Side-chain swaps in a minibinder against an ASCH domain-containing protein

The target is an ASCH domain-containing protein from Dietzia timorensis.

Target sequence: MDDLPVVEFALPGPLREKLVAGIVAGDKTTTSSLYEEWRRDREPLPPVGRREVVVDSAGVGICITETVRISTCRLADITLSHAVGEGEGFTNVAAWRSAHEGFWNSAEFRASVGEPQLRIDDDTLIVCEEFRLVSLLSP

Starting binder: MARFKNAEDMTPEERAEYRREYEALQADHARRMREASSGEERRAADRRFRKQLMALVLFVGLFLDR

Co-folded model of the target and the binder:
């Protein structure tokens, strides 16, 4: 239990609390990143079966998640199920895509990956991670 | 920490809040980079930063529909 890696969604505050609540409620089961991020880092994608402890704003372990699926697909092929699973209120893929393209095209993101010319289009590869809640750690 | 969308759609107050949150993320990232003792730890810090940044940016969109 204490040996599992910790995952911290956002900095402590209302955003973390919202995301953590979504995981506990079963509303957040997916997350997205660009394949290019992993390629540049020369890192393997997260393995299926990895467990992580989700912490609240005080750093207290709230739940354990387990990765159940990792896939790479085109931006144009993102499914509604994946978009809804972000747990952020997306009800259609277009809204999901607009928000994520906004992030991936941002100066902040491009600076973080060192890719000022990164092209985001239909063929951009997205790492789609799905996870499930496997236990609650409530006191 | 409200509803950031993009610079054109933000009020001055919203932009200031986003900037404060972004600067907090940068400070946390800089600290982790200073504490890192390996390439793996630095890459992990970078991935952490990008995830937290994504959550911050997407947070703006979520407030519009609530």
């Amino acid at each position: 239990m204490d040996d599992l890696p910790v995952v911290e969604f956002a900095l402590p505050g209302p955003l973390r609390e919202k995301l953590v609540a979504g995981i506990v409620a079963g509303d957040k089961t997916t997350t997205s990143s660009l394949y290019e991020e992993w390629r540049r880092d020369r890192e393997p994608l997260p393995p299926v079966g990895r467990r992580e402890v989700v912490v609240d704003s005080a750093g207290v372990g709230i739940c354990i998640t387990e990765t159940v699926r990792i896939s790479t697909c085109r931006l144009a092929d993102i499914t509604l199920s994946h978009a809804v699973g972000e747990g952020e209120g997306f009800t259609n893929v277009a809204a999901w895509r607009s928000a994520h393209e906004g992030f991936w095209n941002s100066a902040e993101f491009r600076a973080s990956v060192g890719e000022p010319q990164l092209r985001i289009d239909d063929d951009t590869l997205i790492v789609c991670e799905e996870f499930r809640l496997v236990s609650l750690l409530s006191p | 920490m409200a509803r950031f969308k993009n610079a054109e759609d933000m009020t001055p107050e919203e932009r200031a809040e986003y900037r404060r949150e972004y600067e907090a993320l940068q400070a946390d990232h800089a600290r982790r980079m200073r504490e890192a003792s390996s390439g793996e730890e630095r890459r992990a810090a970078d991935r952490r930063f990008r995830k937290q940044l994504m959550a911050l940016v997407l947070f703006v969109g979520l407030f519009l529909d609530r």

Every structure and effect described here comes from a computer's prediction and assessment of the interface, not from measurement.

What happens with p.Arg50Trp and p.Lys51Pro, neighbours in the binder's second helix?

Result: The modelled interaction gets weaker, and the starting design remains the incumbent, the best so far. Binder Arg50 forms salt bridges with target Glu37 and Asp41, which tryptophan cannot make, and proline may distort the helix. The variant has no reliable pose, and either swap could be responsible.

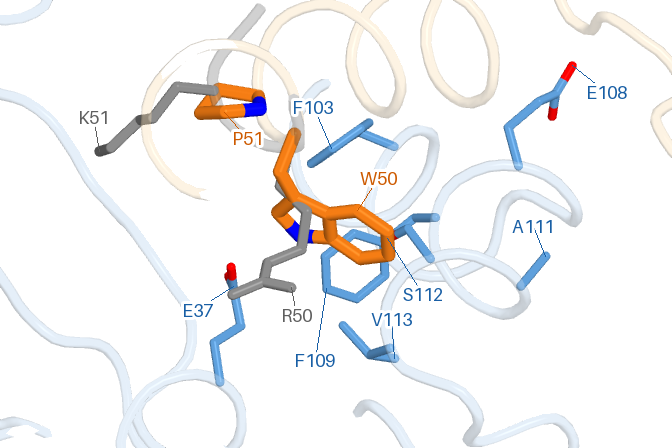
Swaps p.Arg50Trp and p.Lys51Pro overlaid on the earlier pose near target Glu37, Phe109 and Ser112, with old side chains gray, new ones orange and target residues blue. Throughout, dashed lines are the polar contacts of just the one model drawn; the discussion ignores those that don't recur across predictions.

What does p.Ala2Ser do in the binder's opening loop?

Result: The modelled interaction is essentially unchanged. Neither side chain keeps a steady contact with the target.

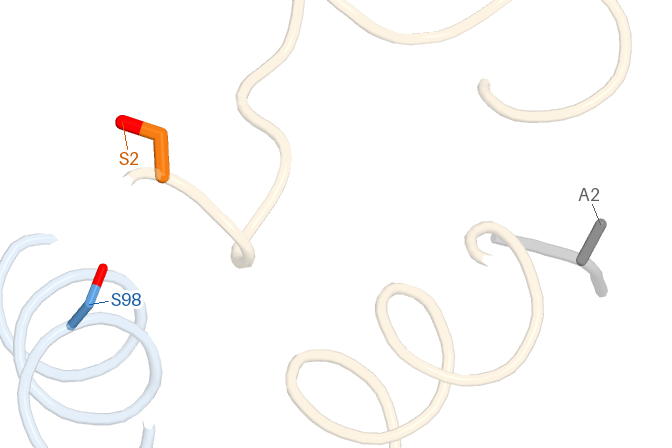
Swap p.Ala2Ser near target Ser98, with the old binder overlaid on the new pose.

How about p.Tyr18Ala in the first helix?

Result: Predicted strength holds level. Binder Tyr18 gives up its packing and hydrogen bond with target Glu108, but the pose shifts and binder Tyr22 bonds to that glutamate instead, perhaps compensating.

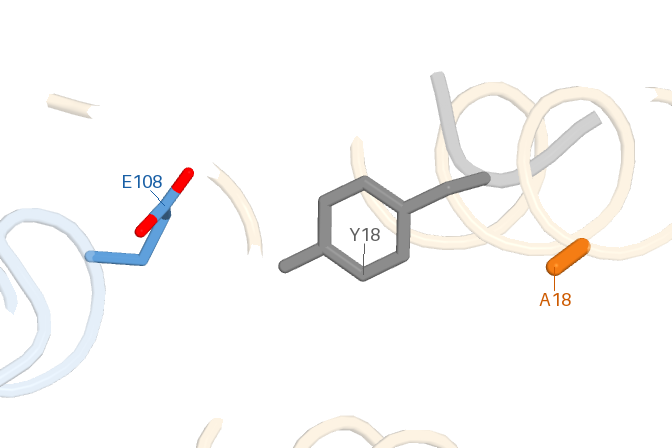
Swap p.Tyr18Ala beside target Glu108.

What follows from p.Arg48Lys in the second helix with p.Leu62Met in the tail?

Result: The modelled interaction stays about the same. Lysine preserves the positive charge and the salt bridge to target Glu8. Methionine loses the leucine's contacts with target Lys18 and Glu88, at no apparent cost.

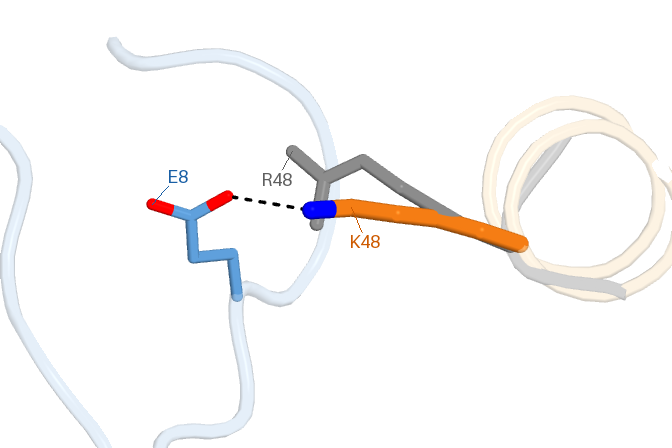
Swap p.Arg48Lys beside target Glu8.

And if p.Arg48Lys comes with p.Ala55Gly, further along that helix?

Result: This variant weakens the modelled interaction. The bridge to target Glu8 survives, but binder position 55, which grazed target Leu15 and Leu19, now reaches only Leu15. The pose shifts, and binder Arg43 loses its bridge to target Glu43. Since the lysine was tolerated before, suspicion falls on glycine, which tends to loosen helices.

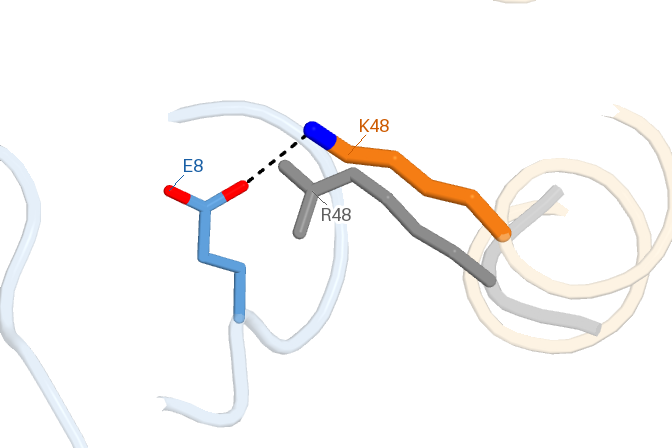
This variant's p.Arg48Lys swap with target Glu8.

What comes of adding a hydroxyl in the second helix with p.Phe49Tyr?

Result: There is no real change in the modelled interaction. Either ring rests against target Ser112, and the hydroxyl finds no new partner.

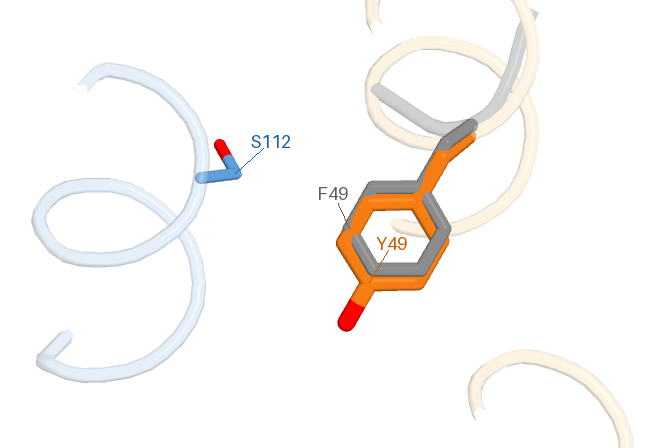
Swap p.Phe49Tyr beside target Ser112.

What if p.Ala2Ser is paired with p.Ala55Glu?

Result: The modelled interaction gets stronger, and this variant becomes the incumbent. Reaching further than alanine, binder Glu55 lies against target Phe9 and Leu19 and hydrogen-bonds to the backbone of target Ala10. Binder Lys51 now meets target Phe9, and binder Gln52 bonds to the backbone of target Glu8. The serine made no difference alone and still has no steady partner, so the glutamate probably deserves the credit, its carbon chain suiting the nonpolar residues and its carboxylate the backbone NH.

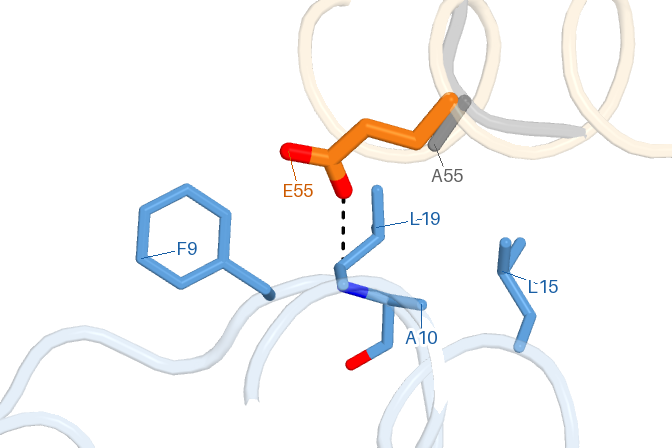
Swap p.Ala55Glu among target Phe9, Ala10, Leu15 and Leu19.

How does p.Phe4Leu fare in the opening loop?

Result: Predicted binding is about the same. Leucine loses the ring's contact with target Ala99, which suggests that this contact contributes little.

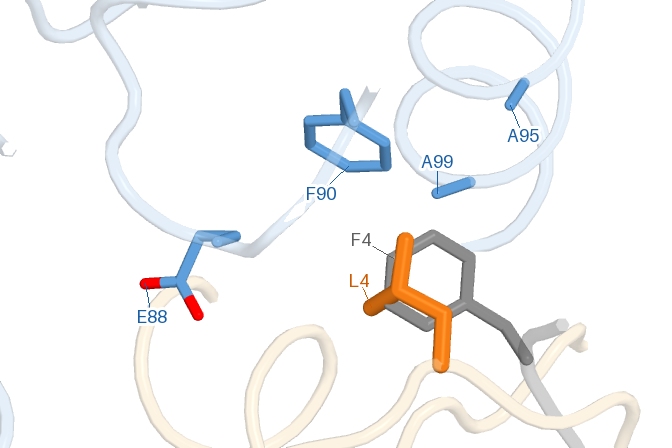
Swap p.Phe4Leu near target Glu88, Phe90, Ala95 and Ala99.

What about p.Phe4Trp together with p.Met54Phe in the second helix?

Result: The modelled interaction comes out weaker. Tryptophan keeps the contact with target Ala99, and binder Phe54 touches target His100 as well as the methionine's partner, Phe103. However, binder Gln52 loses its bond to the backbone of target Glu8. Extra bulk may disturb the fit, though the two swaps cannot be separated.

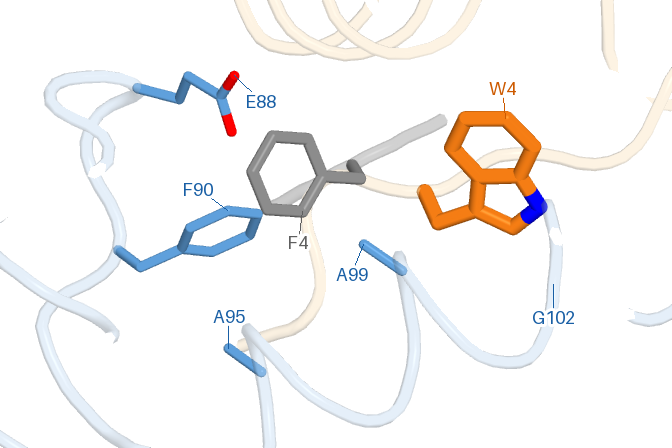
Swap p.Phe4Trp near target Phe90, Ala99 and Gly102.

What does removing a charge from the second helix with p.Arg47Met do?

Result: The modelled interaction holds steady. Methionine still leans on target Trp38, while the salt bridges to target Asp41 and Glu43 disappear. Such bridges may add little when water competes for the charges.

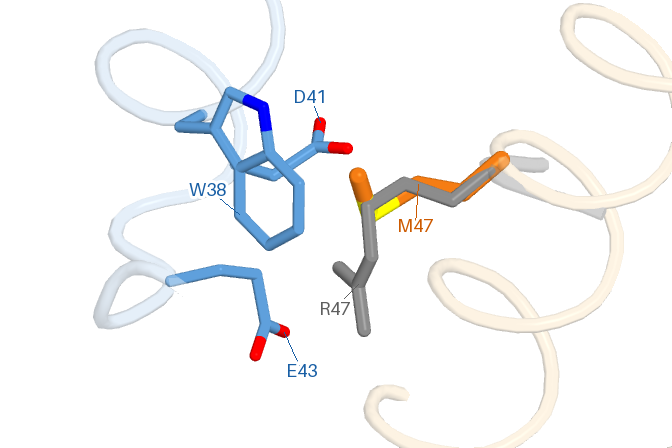
Swap p.Arg47Met with target Trp38, Asp41 and Glu43.

What happens when p.Phe4Leu accompanies p.Phe59Pro, late in the second helix?

Result: The modelled interaction gets far weaker, and the binder cannot be placed with confidence. The leucine was harmless alone, which implicates proline. It removes a ring that lay against target Leu15 and Lys18 and, lacking a backbone NH, probably disrupts the helix too.

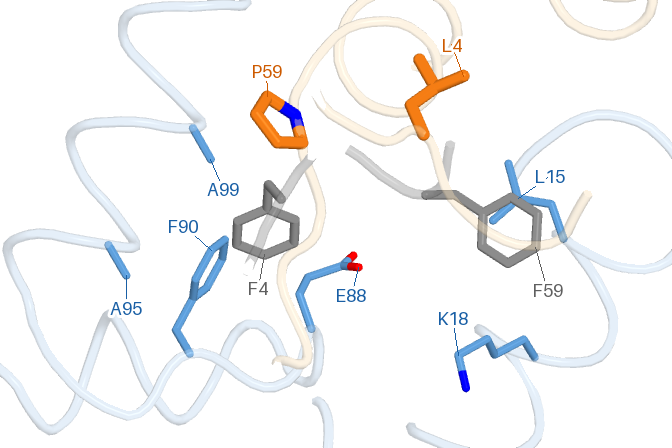
Swaps p.Phe4Leu and p.Phe59Pro overlaid on the earlier pose near target Leu15, Lys18 and Ala99.

How does p.Leu25Phe play out in the first helix?

Result: Predicted binding weakens. The leucine touches target Leu11, and the ring adds target Ala10. Yet binder Tyr18 and Gln52 lose their hydrogen bonds to target Glu108 and Glu8 respectively, and binder Glu55 leaves target Phe9. The larger side chain may gain its contact at the expense of the wider fit.

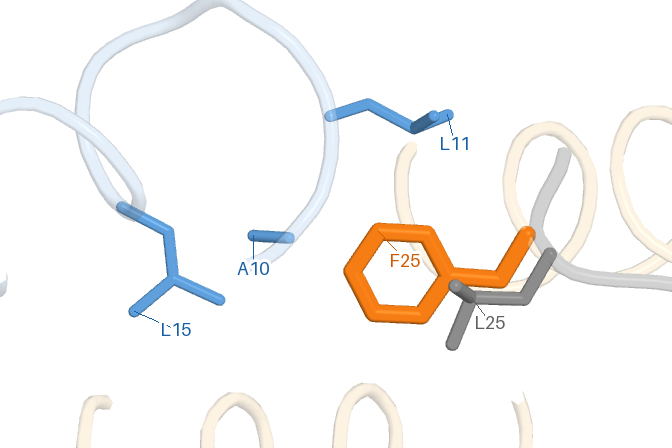
Swap p.Leu25Phe beside target Ala10, Leu11 and Leu15.

What should we expect from p.Arg50His with p.Met54Phe?

Result: The pair makes the modelled interaction weaker. Histidine hydrogen-bonds to target Glu37 and Ser112 but lacks the arginine's salt bridges, while phenylalanine again adds target His100. The pose shifts, costing binder Tyr18 and Gln52 hydrogen bonds. Lost charge, added bulk or both could explain it.

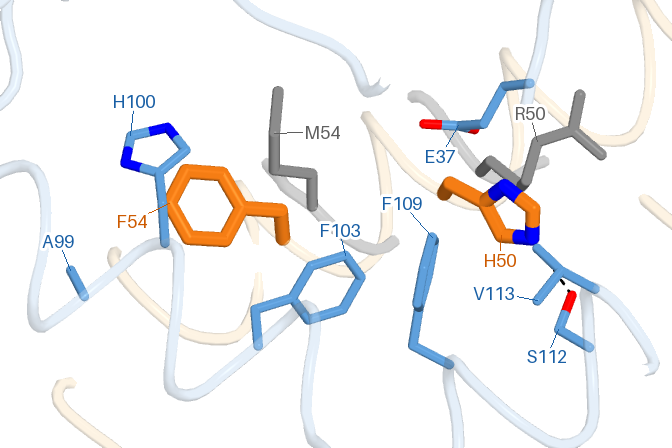
Swaps p.Arg50His and p.Met54Phe with target Glu37, His100, Phe103 and Ser112.

What about one swap in each helix, p.Arg32Lys and p.Leu58Phe?

Result: The modelled interaction strengthens, and both swaps pass into the incumbent. Binder Phe58 keeps the leucine's contacts with target Ala99 and His100 and extends to target Glu88 and Phe90, a patch that seems to suit a broad ring. Binder Lys32 forms a salt bridge with target Glu8, which the arginine only brushed, although binder Arg48 loses its own bridge there as the pose shifts. Neither swap can be credited separately.

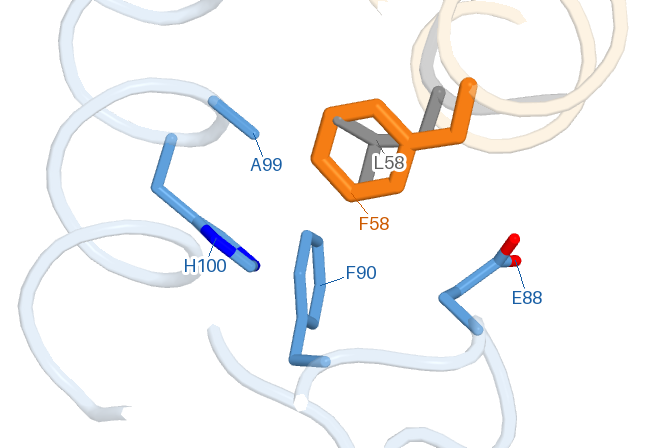
Swap p.Leu58Phe among target Glu88, Phe90, Ala99 and His100.

What do p.Glu40Met and p.Arg43Lys do early in the second helix?

Result: They leave the modelled interaction much as it was. Methionine removes a negative charge near target Glu43, but lysine loses the arginine's bridge to that residue while bonding to the backbone of target Asp41. The effects may cancel.

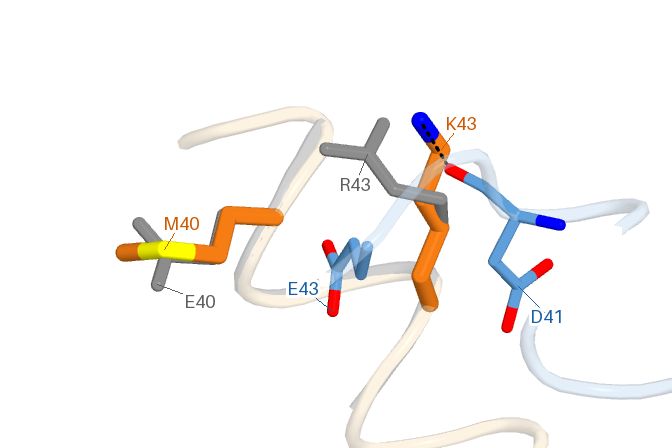
Swaps p.Arg43Lys and p.Glu40Met near target Asp41 and Glu43.

How does p.Arg48Lys fare alongside p.Leu53Glu in the same helix?

Result: The modelled interaction becomes far weaker, with no dependable pose. Binder Leu53 sits against target Phe103 and Glu108, so glutamate would put a charge beside both a nonpolar ring and another acid. That is the likelier cause, since the lysine was tolerated earlier, though binder Arg48's contacts with target Val7 and the Glu8 backbone may also matter.

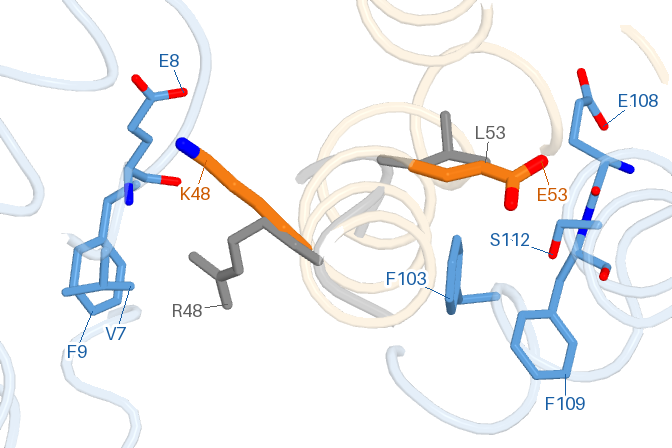
Swaps p.Leu53Glu and p.Arg48Lys overlaid on the earlier pose near target Val7, Glu8, Phe103 and Glu108.

What does p.Glu21Phe do in the first helix?

Result: The modelled interaction gets stronger, making this variant the incumbent. Both side chains merely graze target Leu11, so local contacts do not explain the gain. Elsewhere, binder Tyr22, Arg43 and Arg50 gain hydrogen bonds to target Glu108, Asp41 and Ser112 respectively, while other contacts lapse, including binder Arg48's bond to the backbone of target Glu8.

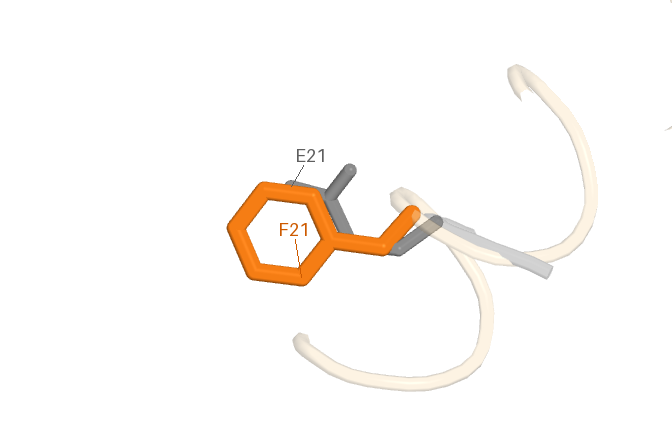
Swap p.Glu21Phe, with no target residue close enough to be drawn.

The best design overall carries p.Ala2Ser, p.Glu21Phe, p.Arg32Lys, p.Ala55Glu and p.Leu58Phe. Its interface is confidently predicted, and its modelled interaction is far stronger than the starting design's.

Final binder: MSRFKNAEDMTPEERAEYRRFYEALQADHARKMREASSGEERRAADRRFRKQLMELVFFVGLFLDR

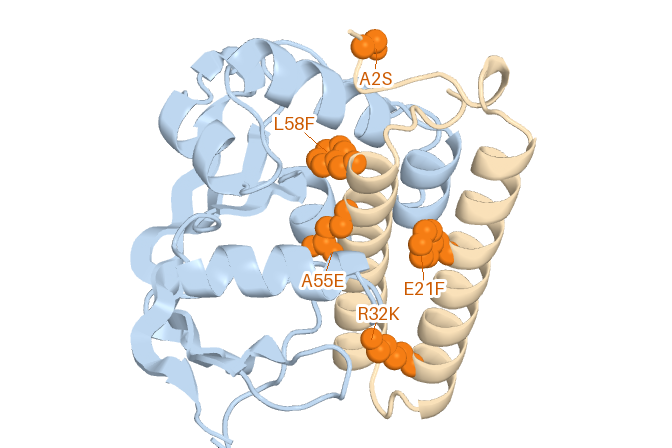
The final complex, with the target pale blue, the binder pale orange and side chains that differ from the start as orange spheres.

So what does this target want? The predictions favor an intact second helix with a nonpolar face: binder Leu53 and Met54 against target Phe103, binder Phe58 across target Phe90, Ala99 and His100, and binder Phe59 against target Leu15 and Lys18. Beside that face, they favor polar side chains that reach the target's backbone around Glu8 and Ala10, as binder Gln52 and Glu55 do.

The favored design also meets target Glu37 with binder Arg50 and target Glu8 with binder Lys32, although the charge at binder position 47 appears dispensable. In the binder's first helix, the predictions prefer leucine to phenylalanine at 25 and, for unclear reasons, phenylalanine to glutamate at 21.

They argue against proline or glycine in the second helix, an acid at binder position 53 and, less certainly, replacing binder Arg50 or enlarging binder Met54, all on evidence from paired swaps. A larger side chain that touches more of the target can still weaken predicted binding, so each swap has to be judged across the whole interface.